# Designing a minibinder against a phosphomevalonate dehydratase small subunit-like domain

The target is a bacterial phosphomevalonate dehydratase small subunit-like domain-containing protein.

Target sequence: MTAPQAAETFACHKISGGAASGEVLFSQDDICFYLCDPETGQVIEDGHCLHGVSVSGKILVFPSGKGSSVVQTDGLYQLAMRGNAPKAVVVQHPDTVLVATCIILDVPMVDRVEAAFYEQVKTGDTVQVDASSGVIQLIGRA

Starting binder sequence: MDEEIIRKGKMMLSELVDKIEEIMENGDDYQEEIKEAYIELIKYFKENGLDFDEVYEEVMRER

Computed backbone of the complex, before any changes:
Amino acid sequence: MTAPQAAETFACHKISGGAASGEVLFSQDDICFYLCDPETGQVIEDGHCLHGVSVSGKILVFPSGKGSSVVQTDGLYQLAMRGNAPKAVVVQHPDTVLVATCIILDVPMVDRVEAAFYEQVKTGDTVQVDASSGVIQLIGRA
Amino acid sequence: MDEEIIRKGKMMLSELVDKIEEIMENGDDYQEEIKEAYIELIKYFKENGLDFDEVYEEVMRER
């Protein structure tokens, strides 16, 4: 019997307010939401590290967004209309297009997460991102 | 028509970008203001036949 790990918390910087809990999905590659299939949430970009993996309902962690403002906003909108948007976005390098997209579509977004988050949290773990309070809390390990 | 319409469109978009950059830098609480500004900007662009991506690229190039 392993004792529960103490809940670990990581400071972060609010970009788009709100809070969400969900399974973490790390991407090594940048994300363009237009290159996700809105019916499944799956990344369909050829050569992407998440190709065939759904972003639906995930706490999506990635380096940067990419694509034009119309493409990013439309891509996330189409996902949201079908209930397949990520629950929250965690980025290393925010950009104007991604920030506008998340704010307009009410997706919680943070950056500047403590380095320990990237060292200790893995795909499959469950976290709560509280962008409004600037805290990510590790709830459960995979 | 075109010059003044384009200039106002660029000004509206540049002001929106300024607020977004303040959020990225400081975490300022402009979320509702950004939504309202975006709605007004899209309406203006649609009414005047402005292409959002073209104007956005011009604004970002000039910055």

Every structure and every effect on binding described here is a computational prediction, not a measurement.

Step 1. The binder mutations are isoleucine 20 to valine, glutamate 25 to serine, lysine 35 to methionine and phenylalanine 52 to methionine. Ile20 rests against target Thr96, Val99 and Ala100, Glu25 makes a backbone hydrogen bond with target Arg112, Lys35 meets target Ile103 and Asp106, and Phe52 touches target Ser69. Versus the starting design, the variant is predicted to bind far worse, and it is dropped. Val20 keeps the same partners and Met52 shifts to target Val70, but the Arg112 bond and the salt bridge to Asp106 disappear. Losing these polar links may contribute.

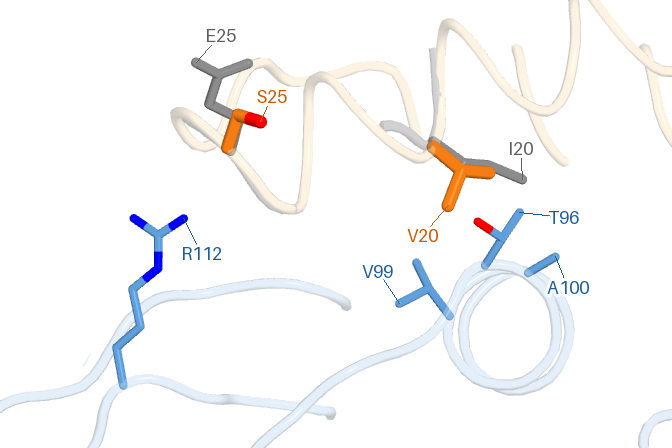
Isoleucine 20 to valine and glutamate 25 to serine beside target Thr96, Val99, Ala100 and Arg112, with old side chains gray, new ones orange and target residues blue. Only one of the repeated predictions is pictured each time, with dashes for its possible hydrogen bonds; the text follows the consensus of the predictions, so the two can differ.

Step 2. The mutations are glutamate 21 to tyrosine, glutamine 31 to phenylalanine, lysine 35 to arginine and tyrosine 56 to aspartate. Glu21 has no regular partner, Gln31 hydrogen-bonds to target Ser16 and Gly17, Lys35 pairs with target Asp106, and Tyr56 lies against target Val97. Next to the starting design, this variant is expected to bind far worse. It cannot be placed reliably, so explanations are tentative: a phenylalanine side chain cannot replace the glutamine's hydrogen bonds, and aspartate would bring charge to a nonpolar contact.

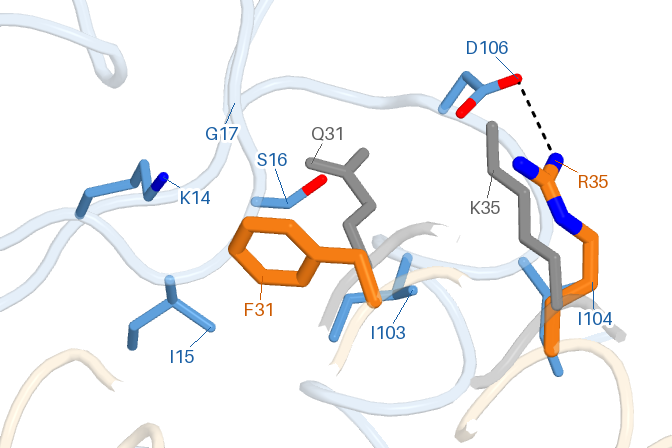
Glutamine 31 to phenylalanine and lysine 35 to arginine near target Ser16, Gly17, Ile103 and Asp106.

Step 3. The mutations are glutamate 21 to tyrosine, isoleucine 23 to leucine, glycine 27 to glutamate and glutamine 31 to asparagine. Glu21 is unpaired, while Ile23 touches target Ile15, Gly27 bonds to target His13 through backbone, and Gln31 engages target Ser16, Gly17 and Ile103. The set makes little difference to predicted binding, and the starting design stays. Tyr21 reaches target Thr96, Leu23 picks up a backbone bond with His13, and Asn31 bonds to the Ile15 and Gly17 backbone. Losses elsewhere, including the bond from binder Asp53 to the target Ser69 side chain, may offset these gains.

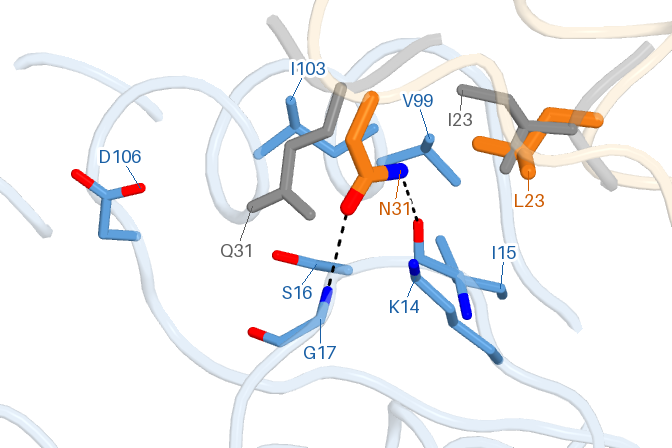
Glutamine 31 to asparagine and isoleucine 23 to leucine near target Ile15, Ser16, Gly17 and Ile103.

Step 4. The mutations are glutamate 21 to lysine, isoleucine 34 to leucine, tyrosine 38 to lysine and aspartate 53 to tyrosine. Glu21 is free, Ile34 and Tyr38 cover target Ile103 and Ile104 respectively, and Asp53 hydrogen-bonds to target Ser69 and Val70. In short, predicted binding is much weaker. No dependable complex emerges. Plausibly, lysine covers an isoleucine poorly, and tyrosine is too bulky to reproduce the bonds of a compact carboxylate.

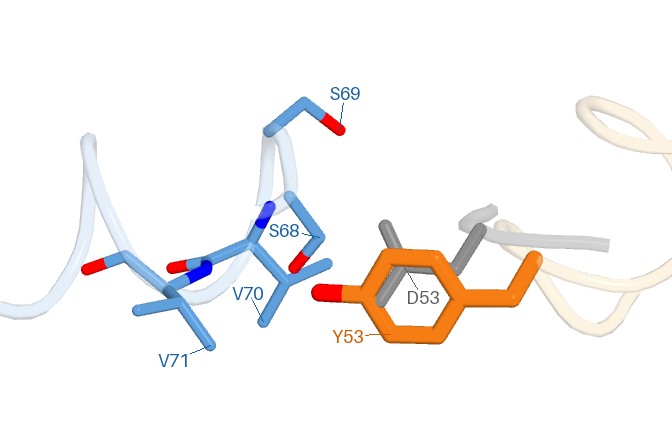
Aspartate 53 to tyrosine, overlaid on the earlier design's pose, beside target Ser68, Ser69, Val70 and Val71.

Step 5. The mutations are leucine 16 to tyrosine and glutamine 31 to tyrosine. Leu16, in the first helix, has no lasting target contact; Gln31, in the second, bonds to target Ser16 and Gly17 and touches Ile103. Modelled with the target, the variant appears a far stronger binder, and it becomes the best design so far. Tyr31 lies across target residues 15 to 17 and Ile103, bonding to the Ile15 and Gly17 backbone. Tyr16 only grazes target Ala100 and Ile104, and binder Tyr56 gains a bond to target Thr96. A broad ring with a polar tip seems to suit the mixed surface facing position 31, though either mutation could contribute.

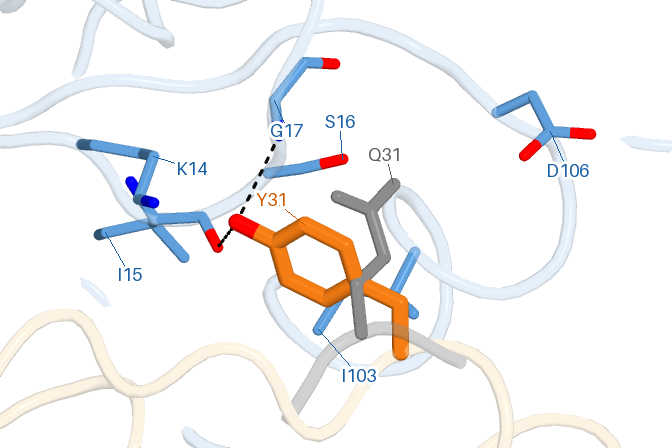
Glutamine 31 to tyrosine among target Ile15, Ser16, Gly17 and Ile103.

Step 6. The mutations are glutamate 25 to lysine, aspartate 29 to valine, tyrosine 31 to threonine and tyrosine 38 to arginine. Glu25 bonds to target Arg112 through backbone, Asp29 brushes target Lys14, Tyr31 spans the target's Ile15 to Gly17 stretch, and Tyr38 covers target Ile104. With these changes, predicted affinity falls sharply. Lys25 keeps the backbone bond and Arg38 gains a bond to target Ser69, but Val29 has no partner and Thr31 retains only target Ile103. Threonine is probably too short to reach the target backbone.

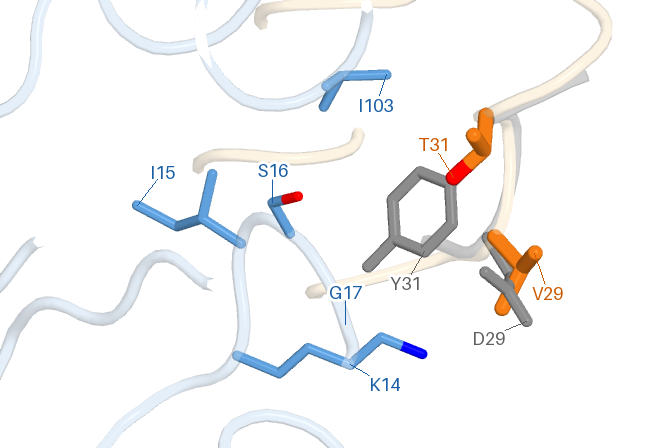
Tyrosine 31 to threonine and aspartate 29 to valine near target Lys14, Ile15, Gly17 and Ile103.

Step 7. The mutations are isoleucine 23 to leucine, tyrosine 31 to tryptophan, phenylalanine 52 to methionine and aspartate 53 to glutamate. Ile23 and Tyr31 both meet target Ile15 and Ile103, while Phe52 and Asp53 engage the target's Ser68 to Val70 stretch. Versus the best design so far, predicted binding is far worse. The variant's position on the target is uncertain. Tryptophan's bulk or glutamate's extra length could upset closely fitted hydrogen bonds.

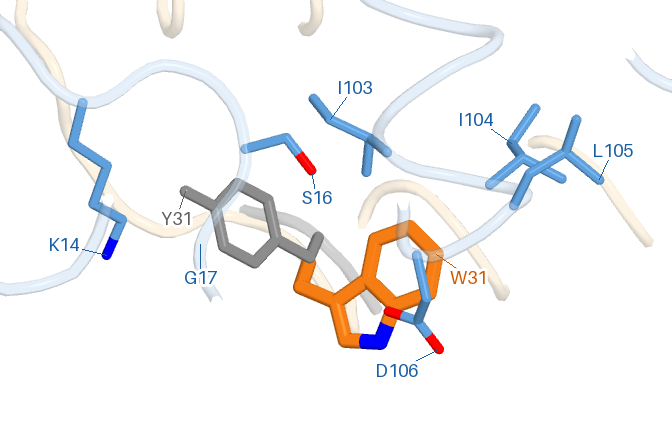
Tyrosine 31 to tryptophan near target Lys14, Ser16, Gly17 and Ile103.

Step 8. The mutations are valine 17 to leucine and methionine 24 to tyrosine. Val17 skims target Thr96, whereas Met24 nestles among target Pro94, Asp95, Thr96 and Val99. Next to the best design so far, the variant is predicted to bind far worse. No trustworthy structure shows why, but a rigid ring may not fit where flexible methionine does.

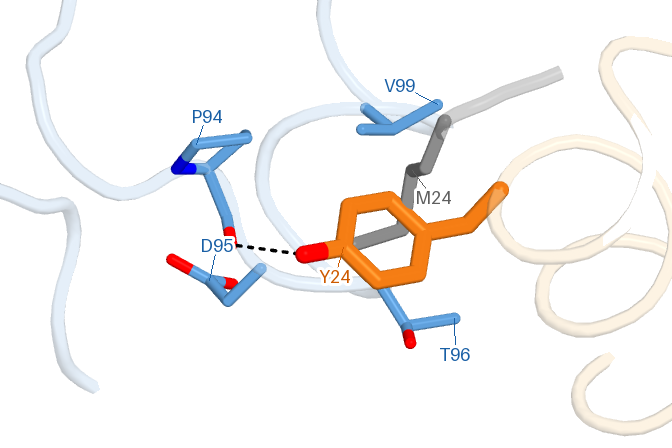
Methionine 24 to tyrosine beside target Pro94, Asp95, Thr96 and Val99.

Step 9. The mutations are asparagine 26 to glutamate, isoleucine 39 to proline, leucine 50 to valine and phenylalanine 52 to tyrosine. Asn26 brushes target His13, Ile39 and Leu50 lack regular partners, and Phe52 rests on target Ser69 and Val70. Together they leave predicted binding about the same and are not kept. Tyr52 preserves the ring's contacts and adds a hydrogen bond to Ser69, while binder Tyr31 loses target Gly17. The exchange may roughly balance.

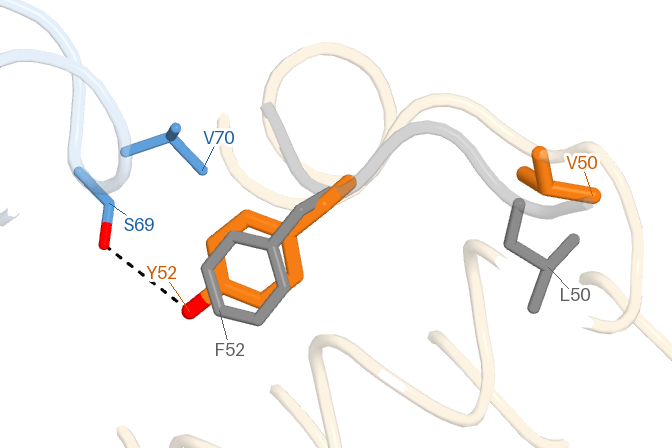
Phenylalanine 52 to tyrosine and leucine 50 to valine, with target Ser69 and Val70.

Step 10. The mutations are tyrosine 31 to lysine and phenylalanine 52 to proline. The old rings cover separate target patches, Ile15 to Gly17 and Ser69 to Val70. The predicted result is much weaker binding. Lys31 forms a salt bridge with target Asp106 and keeps the Gly17 bond but leaves Ile15, and Pro52 loses touch with the target. One new charge pair apparently cannot make up for these losses.

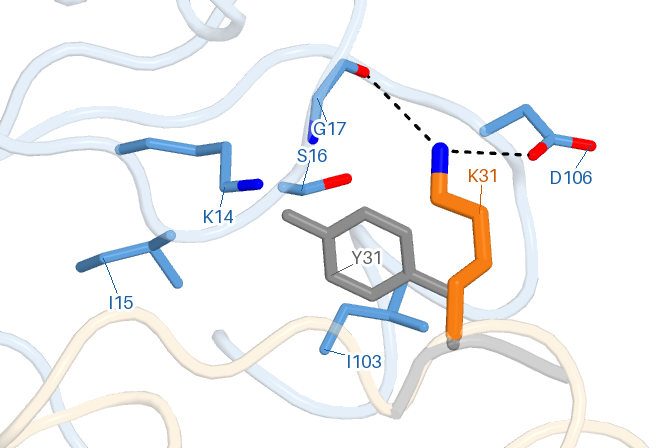
Tyrosine 31 to lysine near target Ile15, Gly17, Ile103 and Asp106.

Step 11. The mutations are methionine 24 to leucine and tyrosine 31 to asparagine. Met24 contacts target Pro94 to Thr96 and Val99, and Tyr31 bonds to the target backbone at Ile15 and Gly17. In the modelled complex, the variant seems about as good a binder, and the best design so far stands. Leu24 keeps Pro94 and Val99, and Asn31 preserves both backbone bonds and the contact with target Ile103. This suggests that a well-placed polar group at position 31 can serve without a ring.

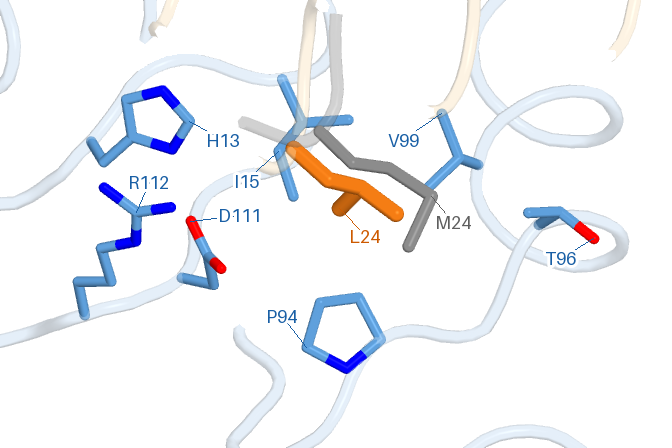
Methionine 24 to leucine near target Pro94, Thr96, Val99 and Arg112.

Step 12. The mutations are glutamate 22 to alanine, isoleucine 23 to valine, glycine 27 to aspartate and leucine 41 to isoleucine. Glu22 and Leu41 have no regular partners, Ile23 meets target Ile15 and Ile103, and Gly27, in a loop, grazes target His13 and Lys14. With these in place, predicted affinity rises, and all four are carried forward. Asp27 hydrogen-bonds to His13, Val23 makes lighter contact, and binder Tyr31 trades target Ser16 and Gly17 for Lys14. A short carboxylate suits histidine and may anchor the loop, although its effect is not isolated.

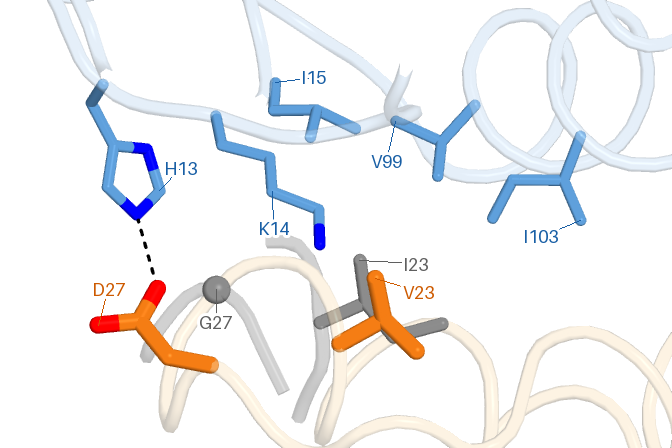
Isoleucine 23 to valine and glycine 27 to aspartate near target His13, Lys14, Ile15 and Ile103.

Step 13. The mutations are valine 23 to phenylalanine, lysine 35 to arginine, tyrosine 38 to leucine and phenylalanine 52 to methionine. Val23 skims target Ile15 and Ile103, Lys35 pairs with target Asp106, Tyr38 covers target Thr73 and Ile104, and Phe52 covers target Ser69 and Val70. Versus the best design so far, the variant is expected to bind far worse. It finds no reliable placement. Removing two interface rings while adding bulk at position 23 may spoil the fit.

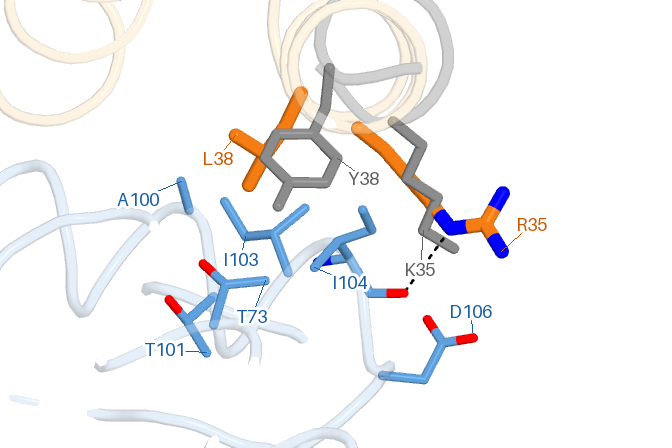
Lysine 35 to arginine and tyrosine 38 to leucine near target Thr73, Ile103, Ile104 and Asp106.

Step 14. The mutations are glutamate 21 to leucine and phenylalanine 52 to tyrosine. Glu21 just reaches target Thr96, and Phe52 lies on target Ser69 and Val70. Next to the best design so far, the variant is predicted to bind about equally well, and it is not kept. Leu21 settles against Thr96, and Tyr52 again bonds to Ser69. The hydroxyl may gain little because that bond replaces bonds to water.

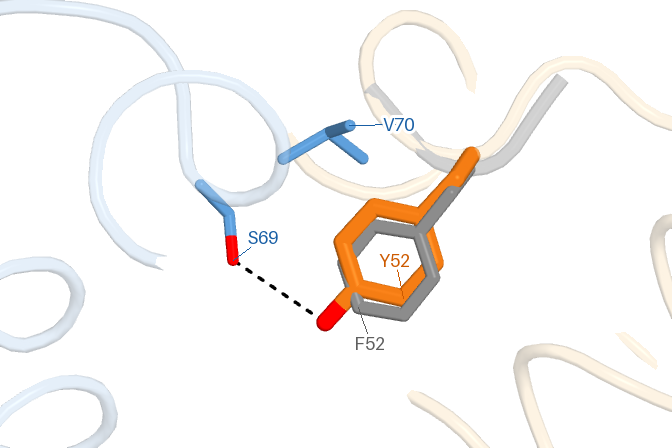
Phenylalanine 52 to tyrosine beside target Ser69 and Val70.

Step 15. The mutations are glutamate 21 to proline and aspartate 27 to phenylalanine. Glu21, within the first helix, brushes target Thr96, and Asp27 bonds to target His13. The pair is predicted to hurt binding severely. The complex cannot be modelled with assurance. Proline may distort this helix, and phenylalanine cannot supply aspartate's side-chain hydrogen bond.

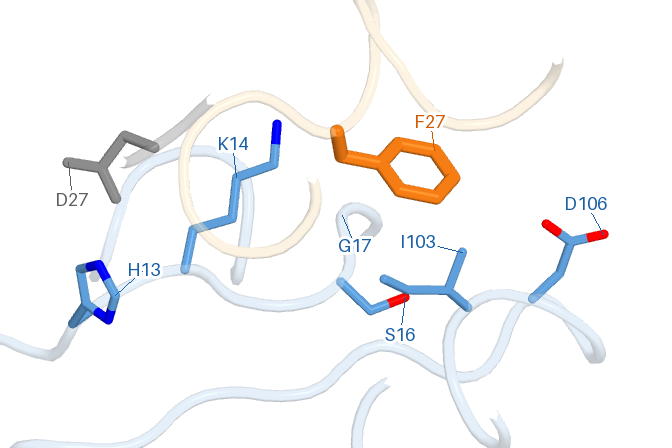
Aspartate 27 to phenylalanine, overlaid on the earlier design's pose, near target His13 and Lys14.

Step 16. The mutations are valine 17 to threonine and glutamate 21 to aspartate; both old residues lightly touch target Thr96. The computed verdict is much weaker binding. Asp21 gains a hydrogen bond to Thr96, but binder Met24 and Tyr56 both lose their hold on it. The new bond may displace more useful contacts, and aspartate is also a poorer helix former than glutamate.

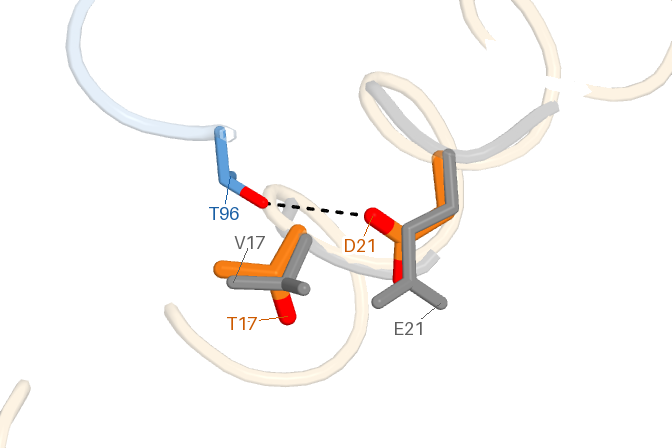
Glutamate 21 to aspartate and valine 17 to threonine beside target Thr96.

Step 17. The mutations are glutamate 21 to leucine, aspartate 27 to glycine, arginine 61 to alanine and arginine 63 to glutamine. Glu21 grazes target Thr96, Asp27 bonds to target His13, and neither arginine has a regular partner. Modelled with the target, the variant appears a weaker binder. Leu21 meets Thr96, Gly27 loses His13, and binder Tyr31 loses target Lys14. Since Leu21 is tolerated in step 14, the missing aspartate is a reasonable suspect, though the arginines may matter indirectly.

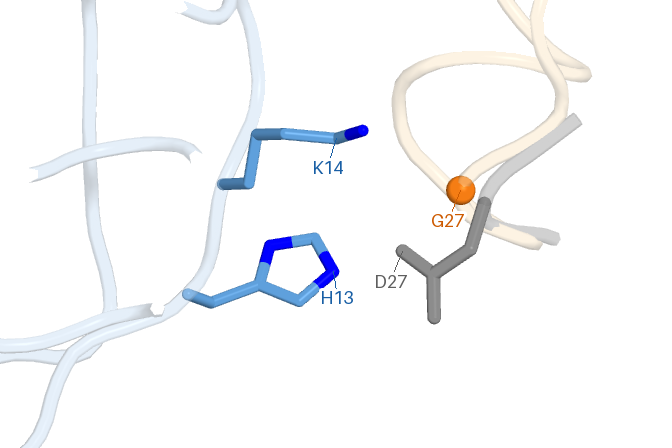
Aspartate 27 to glycine beside target His13 and Lys14.

Step 18. The mutations are isoleucine 20 to leucine, methionine 24 to valine, isoleucine 34 to valine and aspartate 53 to glutamate. Ile20 and Met24 share target Thr96 and Val99, Ile34 touches target Ile103, and Asp53 bonds along target Ser68 to Val70. With these substitutions, predicted affinity drops steeply. Val34 keeps its contact, but Leu20 and Val24 both leave Val99, and Glu53 holds only Ser68. Chemically similar residues evidently differ enough in shape and reach to loosen two patches.

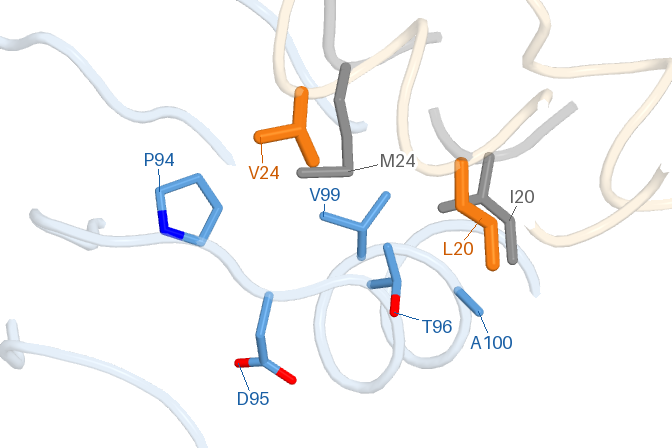
Methionine 24 to valine and isoleucine 20 to leucine near target Pro94, Thr96, Val99 and Ala100.

Step 19. The mutations are arginine 7 to glutamate, glutamate 21 to leucine, isoleucine 39 to proline and phenylalanine 45 to serine. Of the old residues, only Glu21 has even a light regular contact, with target Thr96. Versus the best design so far, the variant is predicted to bind better, and all four are kept. Leu21 rests against Thr96 and binder Tyr56 gains target Ser69, while the other three new residues stay off the interface. Leu21 and Pro39 each appear earlier in variants with no gain, so the contacts do not explain this result.

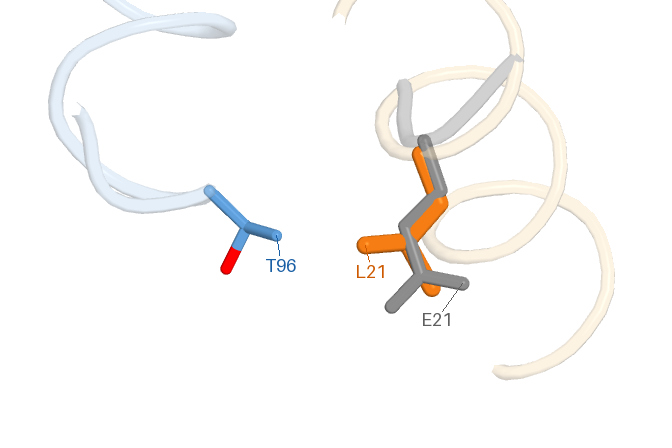
Glutamate 21 to leucine beside target Thr96.

The design from step 19 is the best overall. It combines the mutations of steps 5, 12 and 19, has a confidently modelled interface, and is predicted to bind far better than the starting design.

Final binder sequence: MDEEIIEKGKMMLSEYVDKILAVMENDDDYYEEIKEAYPEIIKYSKENGLDFDEVYEEVMRER

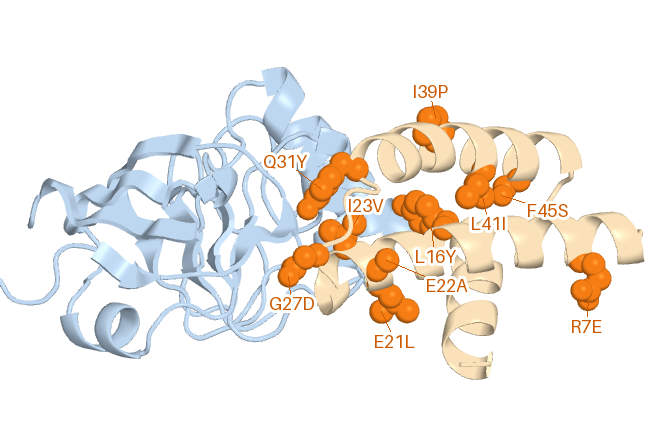
The final complex, with the target pale blue, the binder pale orange and side chains that differ from the start as orange spheres.

The predictions favor a binder that covers the target's Pro94 to Ile104 surface with well-fitted nonpolar side chains. Binder Ile20 and methionine or leucine at position 24 cover target Val99 and its neighbors, Leu21 meets target Thr96, Ile34 meets target Ile103, and Tyr38 covers target Thr73 and Ile104. Phenylalanine or tyrosine at position 52 suits target Ser69 and Val70, while binder Tyr56 spans target Ser69, Thr96 and Val97.

Around this surface, they favor polar groups of the right reach: binder Asp27 for target His13, tyrosine or asparagine at position 31 for the target Ile15 backbone, Lys35 for target Asp106, and Asp53 for target Ser68 to Val70.

They disfavor variants that remove the rings at binder positions 38, 52 or 56, replace Ile20, Lys35 or Asp53, put tyrosine or valine at 24, put proline or aspartate at 21, or put phenylalanine, tryptophan, threonine or lysine at 31. Because every step combines mutations, these preferences remain inferences, but an added hydrogen bond or salt bridge repeatedly fails to improve predicted binding when existing contacts are lost.